User: The target is a toxin from Hyphomicrobiales: MRVRLSAAARRDLSGIWTYSAKRWNEAQADRYVRLFAESFDGLARGSLKGRSADDIRTGYFKLAVGSHLVFYRMGTAGVIEVVRILHKRMDIDRHL

The starting nanobody, numbered sequentially along its chain, is: QVKLEESGGGSVQAGGSLRLSCAASGHTSRRSVMGWFRQVPGKEREGVARILLAYEVTWYADSVRDRFTISQDNAKNTVYLQMNSLKLEDTAIYYCTLGEGFGGNSAGEYDVWGQGTQVTVSS

The predicted pose of the binder on its target:
């Protein structure tokens, strides 16, 4: 399988890097964002699986990475679509 | 060993558009970041835009946000910078860059640099 990020998820990850770089530094921001890339690789290989997020959106899955939740769904042709990357403290239902 | 070749620079009137291209020859990793820096003579190089190739995550300098767009053509190993609504202050030498990891605003984060292409904006 392979992983694709939606436009919104790409913006989410870009914002996470920017926030982390300001809050700590660029090296820490790079390390943190690497966790997401590693998680995407794990999803693609099947070595990681998220939990059902059907209670929020039917057909969605969620995977915890650091202080964030990666929301994804299974697409056609073996594609995993990452839909959003939201902080655990966010109102997930309102932002999904 | 990766080499970067820029093209598309030139002269344009304020308000005009240019598209820069940067072709990478050689192997790039899924975790490479490519982008552009620019330099006005006598000043330090400043980051303009960058893209994380594997997932197309982008970052822009505040001064160019909403006017410039970075994109890639993976099949051609090429990254583009579409520059719209050009201003006099955009006049600079633009350098294509490549680095490992997720990038940053510091020139020292980038291992490979193109020769540079001149962009000149006139009134």
């Amino acid at each position: 399988m392979r992983v694709r990020l939606s436009a919104a998820a790409r913006r989410d990850l870009s914002g996470i890097w920017t926030y982390s770089a300001k809050r700590w530094n660029e090296a820490q921001a790079d390390r943190y964002v690497r966790l997401f890339a590693e998680s995407f690789d794990g999803l693609a290989r099947g070595s990681l699986k998220g939990r059902s997020a059907d209670d929020i959106r039917t057909g969605y899955f969620k995977l915890a990475v650091g202080s964030h939740l990666v929301f994804y769904r299974m697409g056609t042709a073996g594609v995993i679509e990452v839909v959003r990357i939201l902080h655990k403290r966010m109102d997930i239902d309102r932002h999904l | 060993q990766v080499k970067l070749e820029e093209s598309g620079g030139g002269s344009v009137q304020a308000g005009g558009s240019l598209r820069l291209s940067c072709a990478a020859s050689g192997h790039t990793s899924r975790r490479s970041v490519m982008g552009w820096f620019r330099q006005v003579p006598g000043k330090e190089r400043e980051g303009v835009a960058r893209i994380l190739l594997a997932y197309e995550v982008t970052w822009y300098a505040d001064s160019v946000r909403d006017r410039f767009t970075i994109s890639q053509d993976n099949a051609k190993n090429t990254v583009y910078l579409q520059m719209n609504s050009l201003k006099l202050e955009d006049t600079a030498i633009y350098y294509c860059t490549l680095g490992e990891g997720f990038g940053g605003n510091s020139a020292g984060e980038y291992d490979v640099w193109g020769q540079g292409t001149q962009v000149t904006v006139s009134s």

Reply: All structures and binding effects here are predicted rather than measured, and may be mistaken.

User: Binder Y55 packs against target L5, A37 and F40 and hydrogen-bonds to D41. G101 grazes target R34, and G104 grazes W17 and E26. Is Y55I/G101E/G104H affinity-enhancing, affinity-reducing or affinity-neutral?

Reply: Predicted to be affinity-reducing. No reliable pose emerges. Losing tyrosine's ring and hydroxyl may matter, but no mutation is isolated.

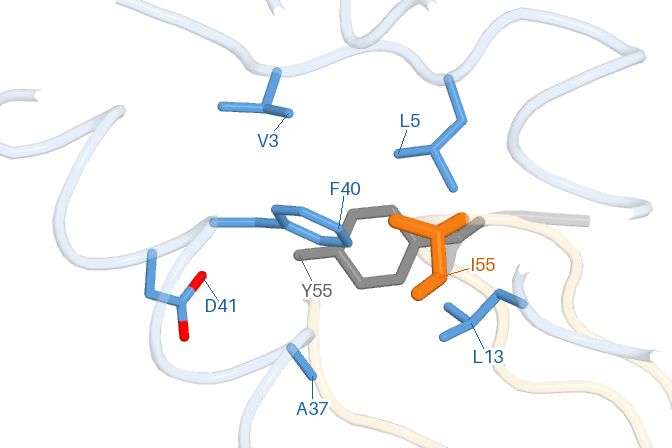
Y55I is shown near target L5, A37, F40 and D41, with the old side chain gray, the new orange and target residues blue. Each close-up shows one of several predicted models, with close polar atoms joined by dashes; the text follows the consensus of the predictions, so the two can differ.

User: Binder E56 brushes target R10, and V57 rests on L13 and S14. Assume Y55F/E56G/V57I is introduced. Is binding predicted to drop?

Reply: Yes, it's predicted to drop, and the pose is uncertain. Phenylalanine lacks the hydroxyl for bonding to target D41, one possible cause. The starting design remains the current lead.

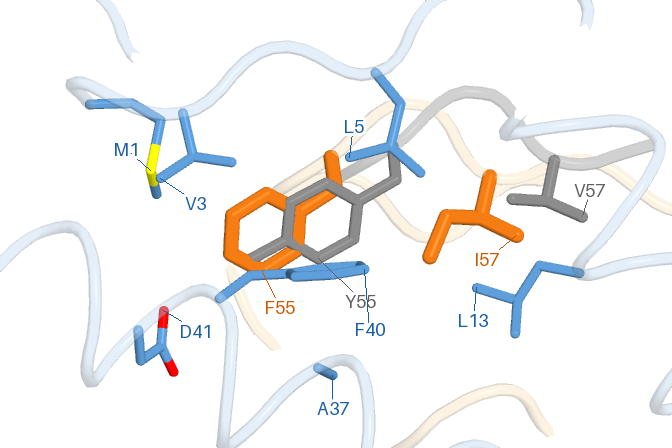
Y55F and V57I are shown with target L5, L13, F40 and D41.

User: Binder R31 salt-bridges to target D41, F102 packs against W17 and V33, and G101 grazes R34. Characterise the effect of R31L/G101A/F102G.

Reply: Favourable: predicted binding improves greatly, making this the current lead. L31 packs against target A37, A101 grazes R34 and A37, and G102 brushes D30. Binder V57 and W59 gain packing on target R10 and V33 respectively, and binder E100 salt-bridges to R34. Removing the bulky phenylalanine may let the loops settle closer, though the three effects can't be separated.

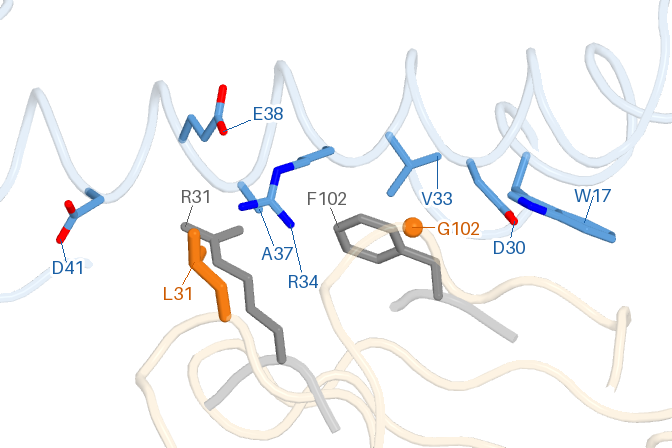
R31L and F102G are shown with target W17, V33, A37 and D41.

User: Binder L52 lightly contacts target A37, as G102 does D30. How would you categorise L52V/G102I?

Reply: Strongly affinity-reducing, by prediction. I102 packs against target V33 and A37, but V52 has no stable contact. Binder W59 loses target V33, and E100 loses its salt bridge. Isoleucine may displace its neighbours, or valine may be too short.

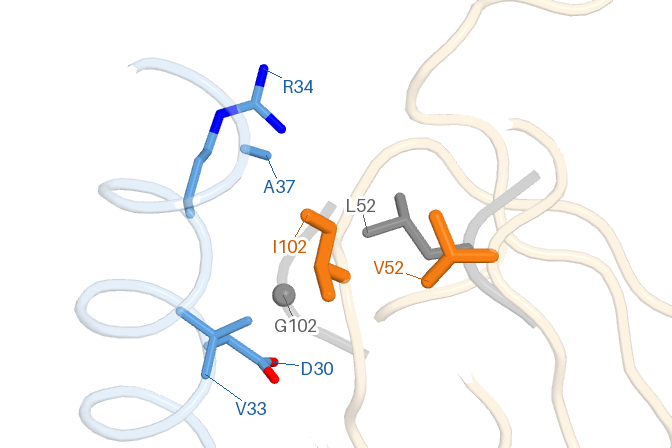
G102I and L52V are shown with target D30, V33, R34 and A37.

User: Binder L31 rests on target A37 and V57 on R10, L13 and S14, while S106 skims E26. With L31G/V57L/S106D, is binding predicted to drop?

Reply: Yes, it's predicted to drop sharply, with no dependable pose. Glycine removes a packing side chain and aspartate brings negative charge near target E26, so either could contribute.

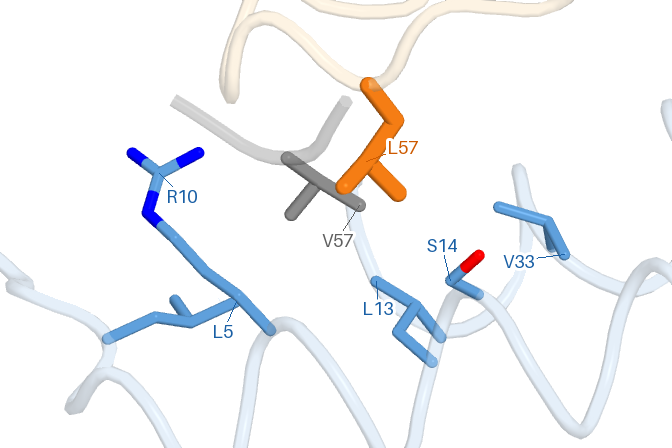
V57L is shown with target R10, L13 and S14.

User: Binder G104's backbone hydrogen-bonds to target D30, and N105 grazes W17 and E26. Characterise G104L/N105S.

Reply: Neutral: predicted binding is about the same, so the current lead stays. Both new residues hydrogen-bond to target E26. Binder L31 gains packing on target R34, and R50 and G102 gain polar contacts with D30. Losing binder W59's packing on target V33 and E100's salt bridge may offset these gains.

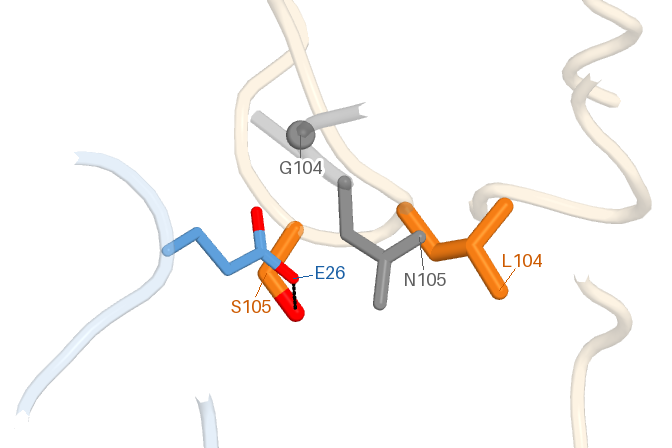
N105S and G104L are shown near target E26, with the old binder laid onto the new pose.

User: Binder L52 just reaches target A37, and S106 just reaches E26. Categorise L52Y/S106D.

Reply: Predicted to be strongly affinity-reducing. Without a trustworthy pose, crowding by tyrosine and repulsion between acids are only possibilities.

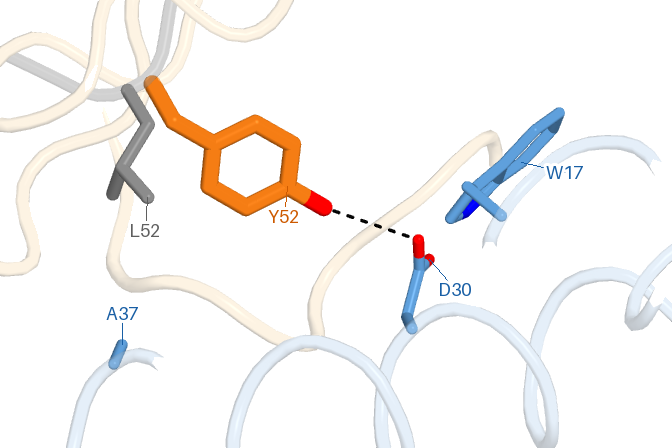
L52Y is shown with target W17, D30 and A37.

User: Suppose L52V is made alone, beside target A37. Is binding expected to drop?

Reply: Yes, it's expected to drop steeply, and no clear pose remains. Leucine's light contact doesn't explain so large an effect; perhaps it supports the CDR2 loop. This mutation could also account for the L52V/G102I result.

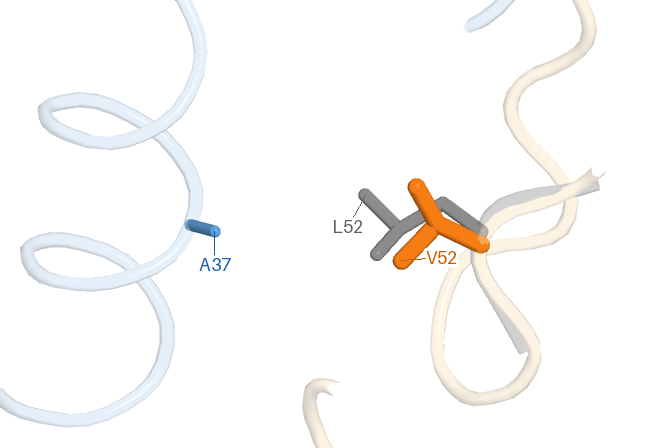
L52V is shown beside target A37.

User: Binder Y55 now lies against target V3, L5, A37 and F40, while G102 brushes D30. What is the effect of Y55M/G102V?

Reply: Unfavourable: modelled binding suffers badly, and the pose is unresolved. Flexible methionine may cover this hydrophobic patch less well than a flat ring, and valine may restrict CDR3.

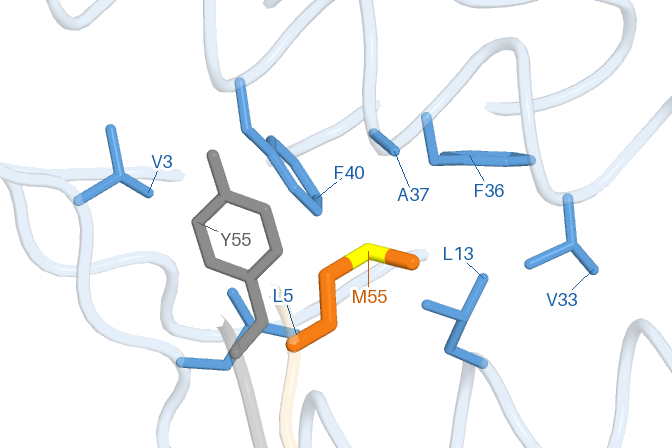
Y55M is shown with target V3, L5, A37 and F40.

User: Binder L31 meets target A37, Y55 covers that hydrophobic patch, and S106 skims E26. Which category fits L31V/Y55D/S106H?

Reply: Strongly affinity-reducing in the predictions, with no credible pose. Placing aspartate's charge against nonpolar residues is a plausible cost, though the other mutations may contribute.

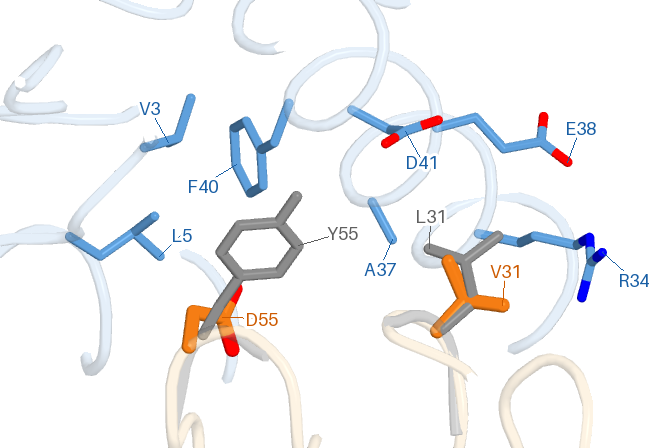
Y55D and L31V are laid onto the earlier pose, near target L5, A37, F40 and D41.

User: Assume L52I/Y55S replaces the binder's leucine beside target A37 and its tyrosine on the patch. Does predicted binding drop?

Reply: Yes, predicted binding falls a long way, and the binder can't be placed reliably. Serine is probably too small for the patch, and isoleucine branches near the backbone, as valine does.

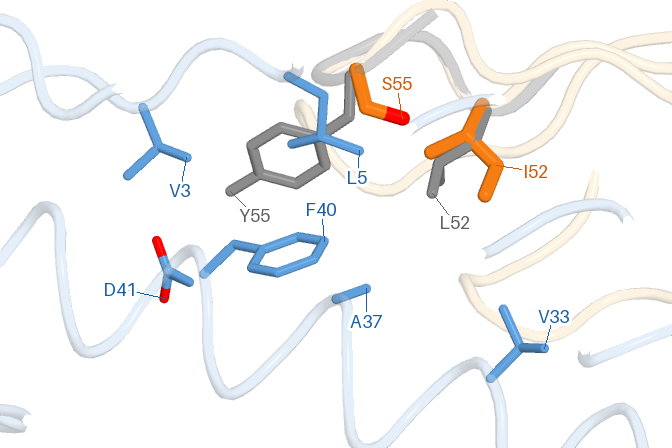
Y55S and L52I are laid onto the earlier pose, near target V3, L5, A37 and F40.

User: Binder R30 salt-bridges to target D41 but lies near the like-charged R45. Binder A101 grazes target R34 and A37. Characterise R30S/A101R.

Reply: Favourable: computed binding improves, and this becomes the current lead. S30 hydrogen-bonds to target D41, and R101 makes a backbone hydrogen bond with R34. Binder N105 gains packing on target E26, while E100 loses its salt bridge. Serine may help by holding D41 without repelling R45, but neither mutation is tested alone.

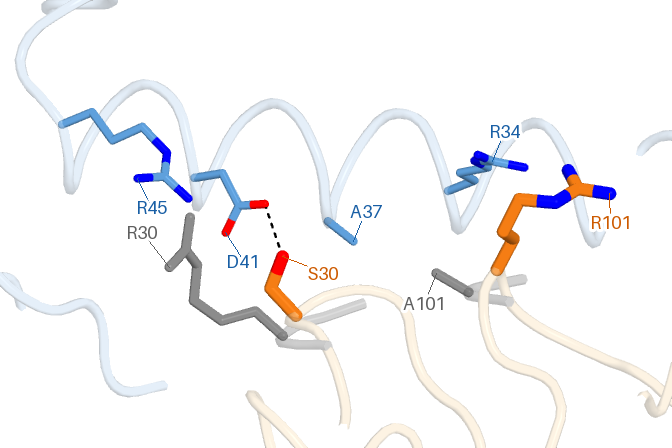
R30S and A101R are shown with target R34, A37, D41 and R45.

User: Binder R50 lies against target W17, and Y55 covers the patch and hydrogen-bonds to D41. Categorise R50Y/Y55A.

Reply: Strongly affinity-reducing, as modelled, with no convincing pose. Stripping away the ring at 55 is a likely cause, which leaves the effect of Y50 unclear.

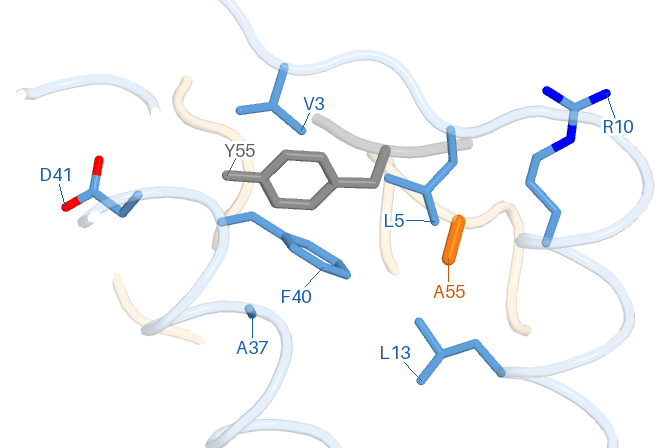
Y55A is shown with target V3, L5, A37, F40 and D41.

User: Assume R50K alone replaces that arginine on target W17. Is binding predicted to drop?

Reply: No, it's predicted to rise, giving a new current lead. K50 packs against target W17 and D30 and salt-bridges to E26 and D30. The pose shifts: binder V33 and V57 gain packing on target W17, and L52 on A37. Binder E56 loses a salt bridge to target R10, and W59 loses its contacts with S14. Since the charge is unchanged, lysine's smaller tip probably fits better beside the two acids.

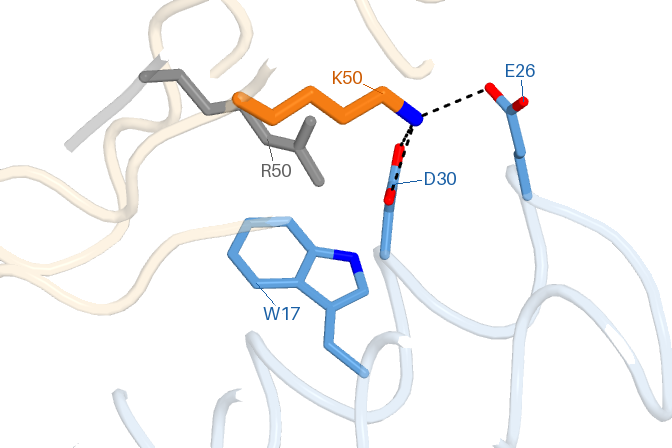
R50K is shown with target W17, E26 and D30.

User: Binder L31 contacts target R34, A37 and E38; L52 contacts W17 and A37; and V57 contacts R10, L13, S14 and W17. How does L31T/L52F/V57S affect binding?

Reply: Unfavourably: predicted binding suffers greatly, leaving no reliable pose. Two hydrophobic side chains become polar and a third grows bulkier, which probably disrupts the packing.

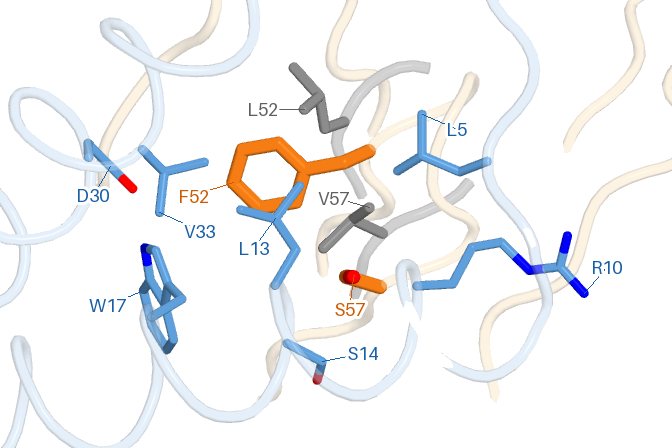
V57S and L52F are shown with target R10, L13, S14 and W17.

User: Binder S30 hydrogen-bonds to target D41, K50 bridges E26 and D30 beside W17, and E109 has a backbone hydrogen bond with R34. Categorise S30R/K50R/E109D.

Reply: Predicted to be strongly affinity-reducing. R30 salt-bridges to target D41, but R50 only grazes W17 and D30, and D109 sits near the like-charged D30. The pose shifts, and the packing gained with K50 disappears. Reversing R50K probably explains part of the loss.

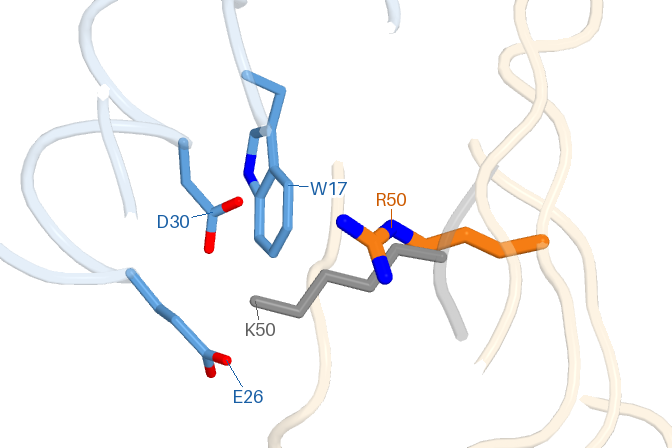
K50R is shown with target W17, E26 and D30.

User: Binder Y55 holds the patch and target D41, W59 packs against W17, A21 and E26, and Y110 hydrogen-bonds to D30. Would Y55D/W59Y/Y110H lower predicted binding?

Reply: Yes, predicted binding drops heavily, with no dependable pose. Charge on the hydrophobic patch is again a suspect, and the smaller rings at 59 and 110 may add to the cost.

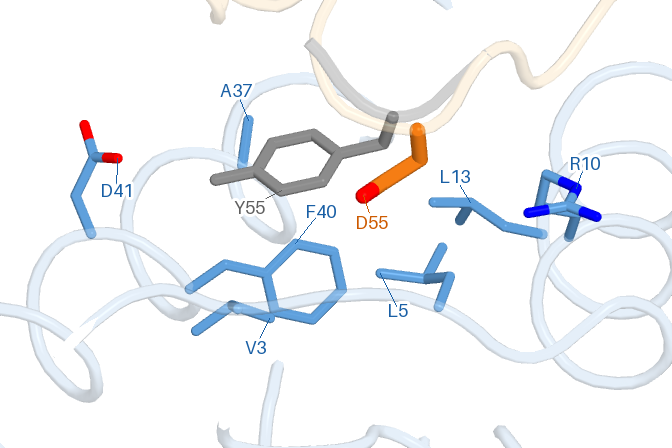
Y55D is laid onto the earlier pose, near target V3, L5, A37, F40 and D41.

User: Which design is best overall?

Reply: The one carrying R30S/R31L/R50K/G101R/F102G. It is predicted to bind far better than the start, with a confidently modelled interface: QVKLEESGGGSVQAGGSLRLSCAASGHTSSLSVMGWFRQVPGKEREGVAKILLAYEVTWYADSVRDRFTISQDNAKNTVYLQMNSLKLEDTAIYYCTLGERGGGNSAGEYDVWGQGTQVTVSS

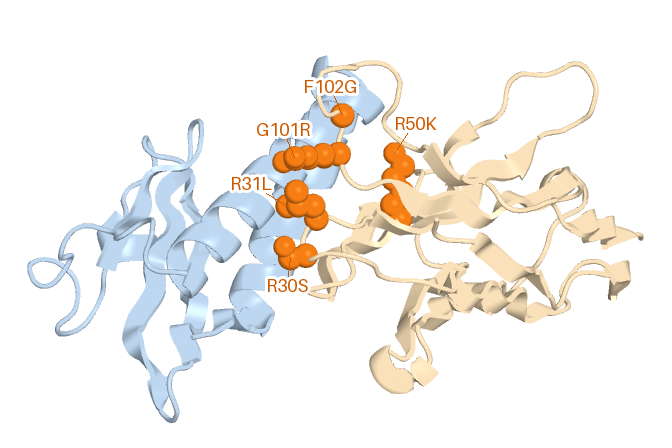
The final complex is shown with the target pale blue, the binder pale orange and the side chains that differ from the start as orange spheres.

User: What does this target want from a binder?

Reply: The predictions favour hydrophobic packing centred on CDR2. Binder Y55 supplies a ring for target V3, L5, A37 and F40, plus a hydrogen bond to D41. Binder V33, L52, V57 and W59 surround target W17, while L31 and L52 cover A37.

Around that core, they favour lysine over arginine at binder position 50, facing target E26 and D30. A small hydrogen-bonding residue at 30, leucine at 31, arginine at 101 and glycine at 102 also fare well, though each arrives alongside other mutations. Backbone hydrogen bonds from CDR1 and CDR3 hold target R34, while binder Y110 bonds to target D30 and D62 pairs with K22.

The predictions argue against shortening L52 to valine. Every design replacing L52 or Y55 fares worse, although Y55 is never changed alone. More tentatively, they disfavour polar replacements at 31 and 57 and added negative charge near target E26.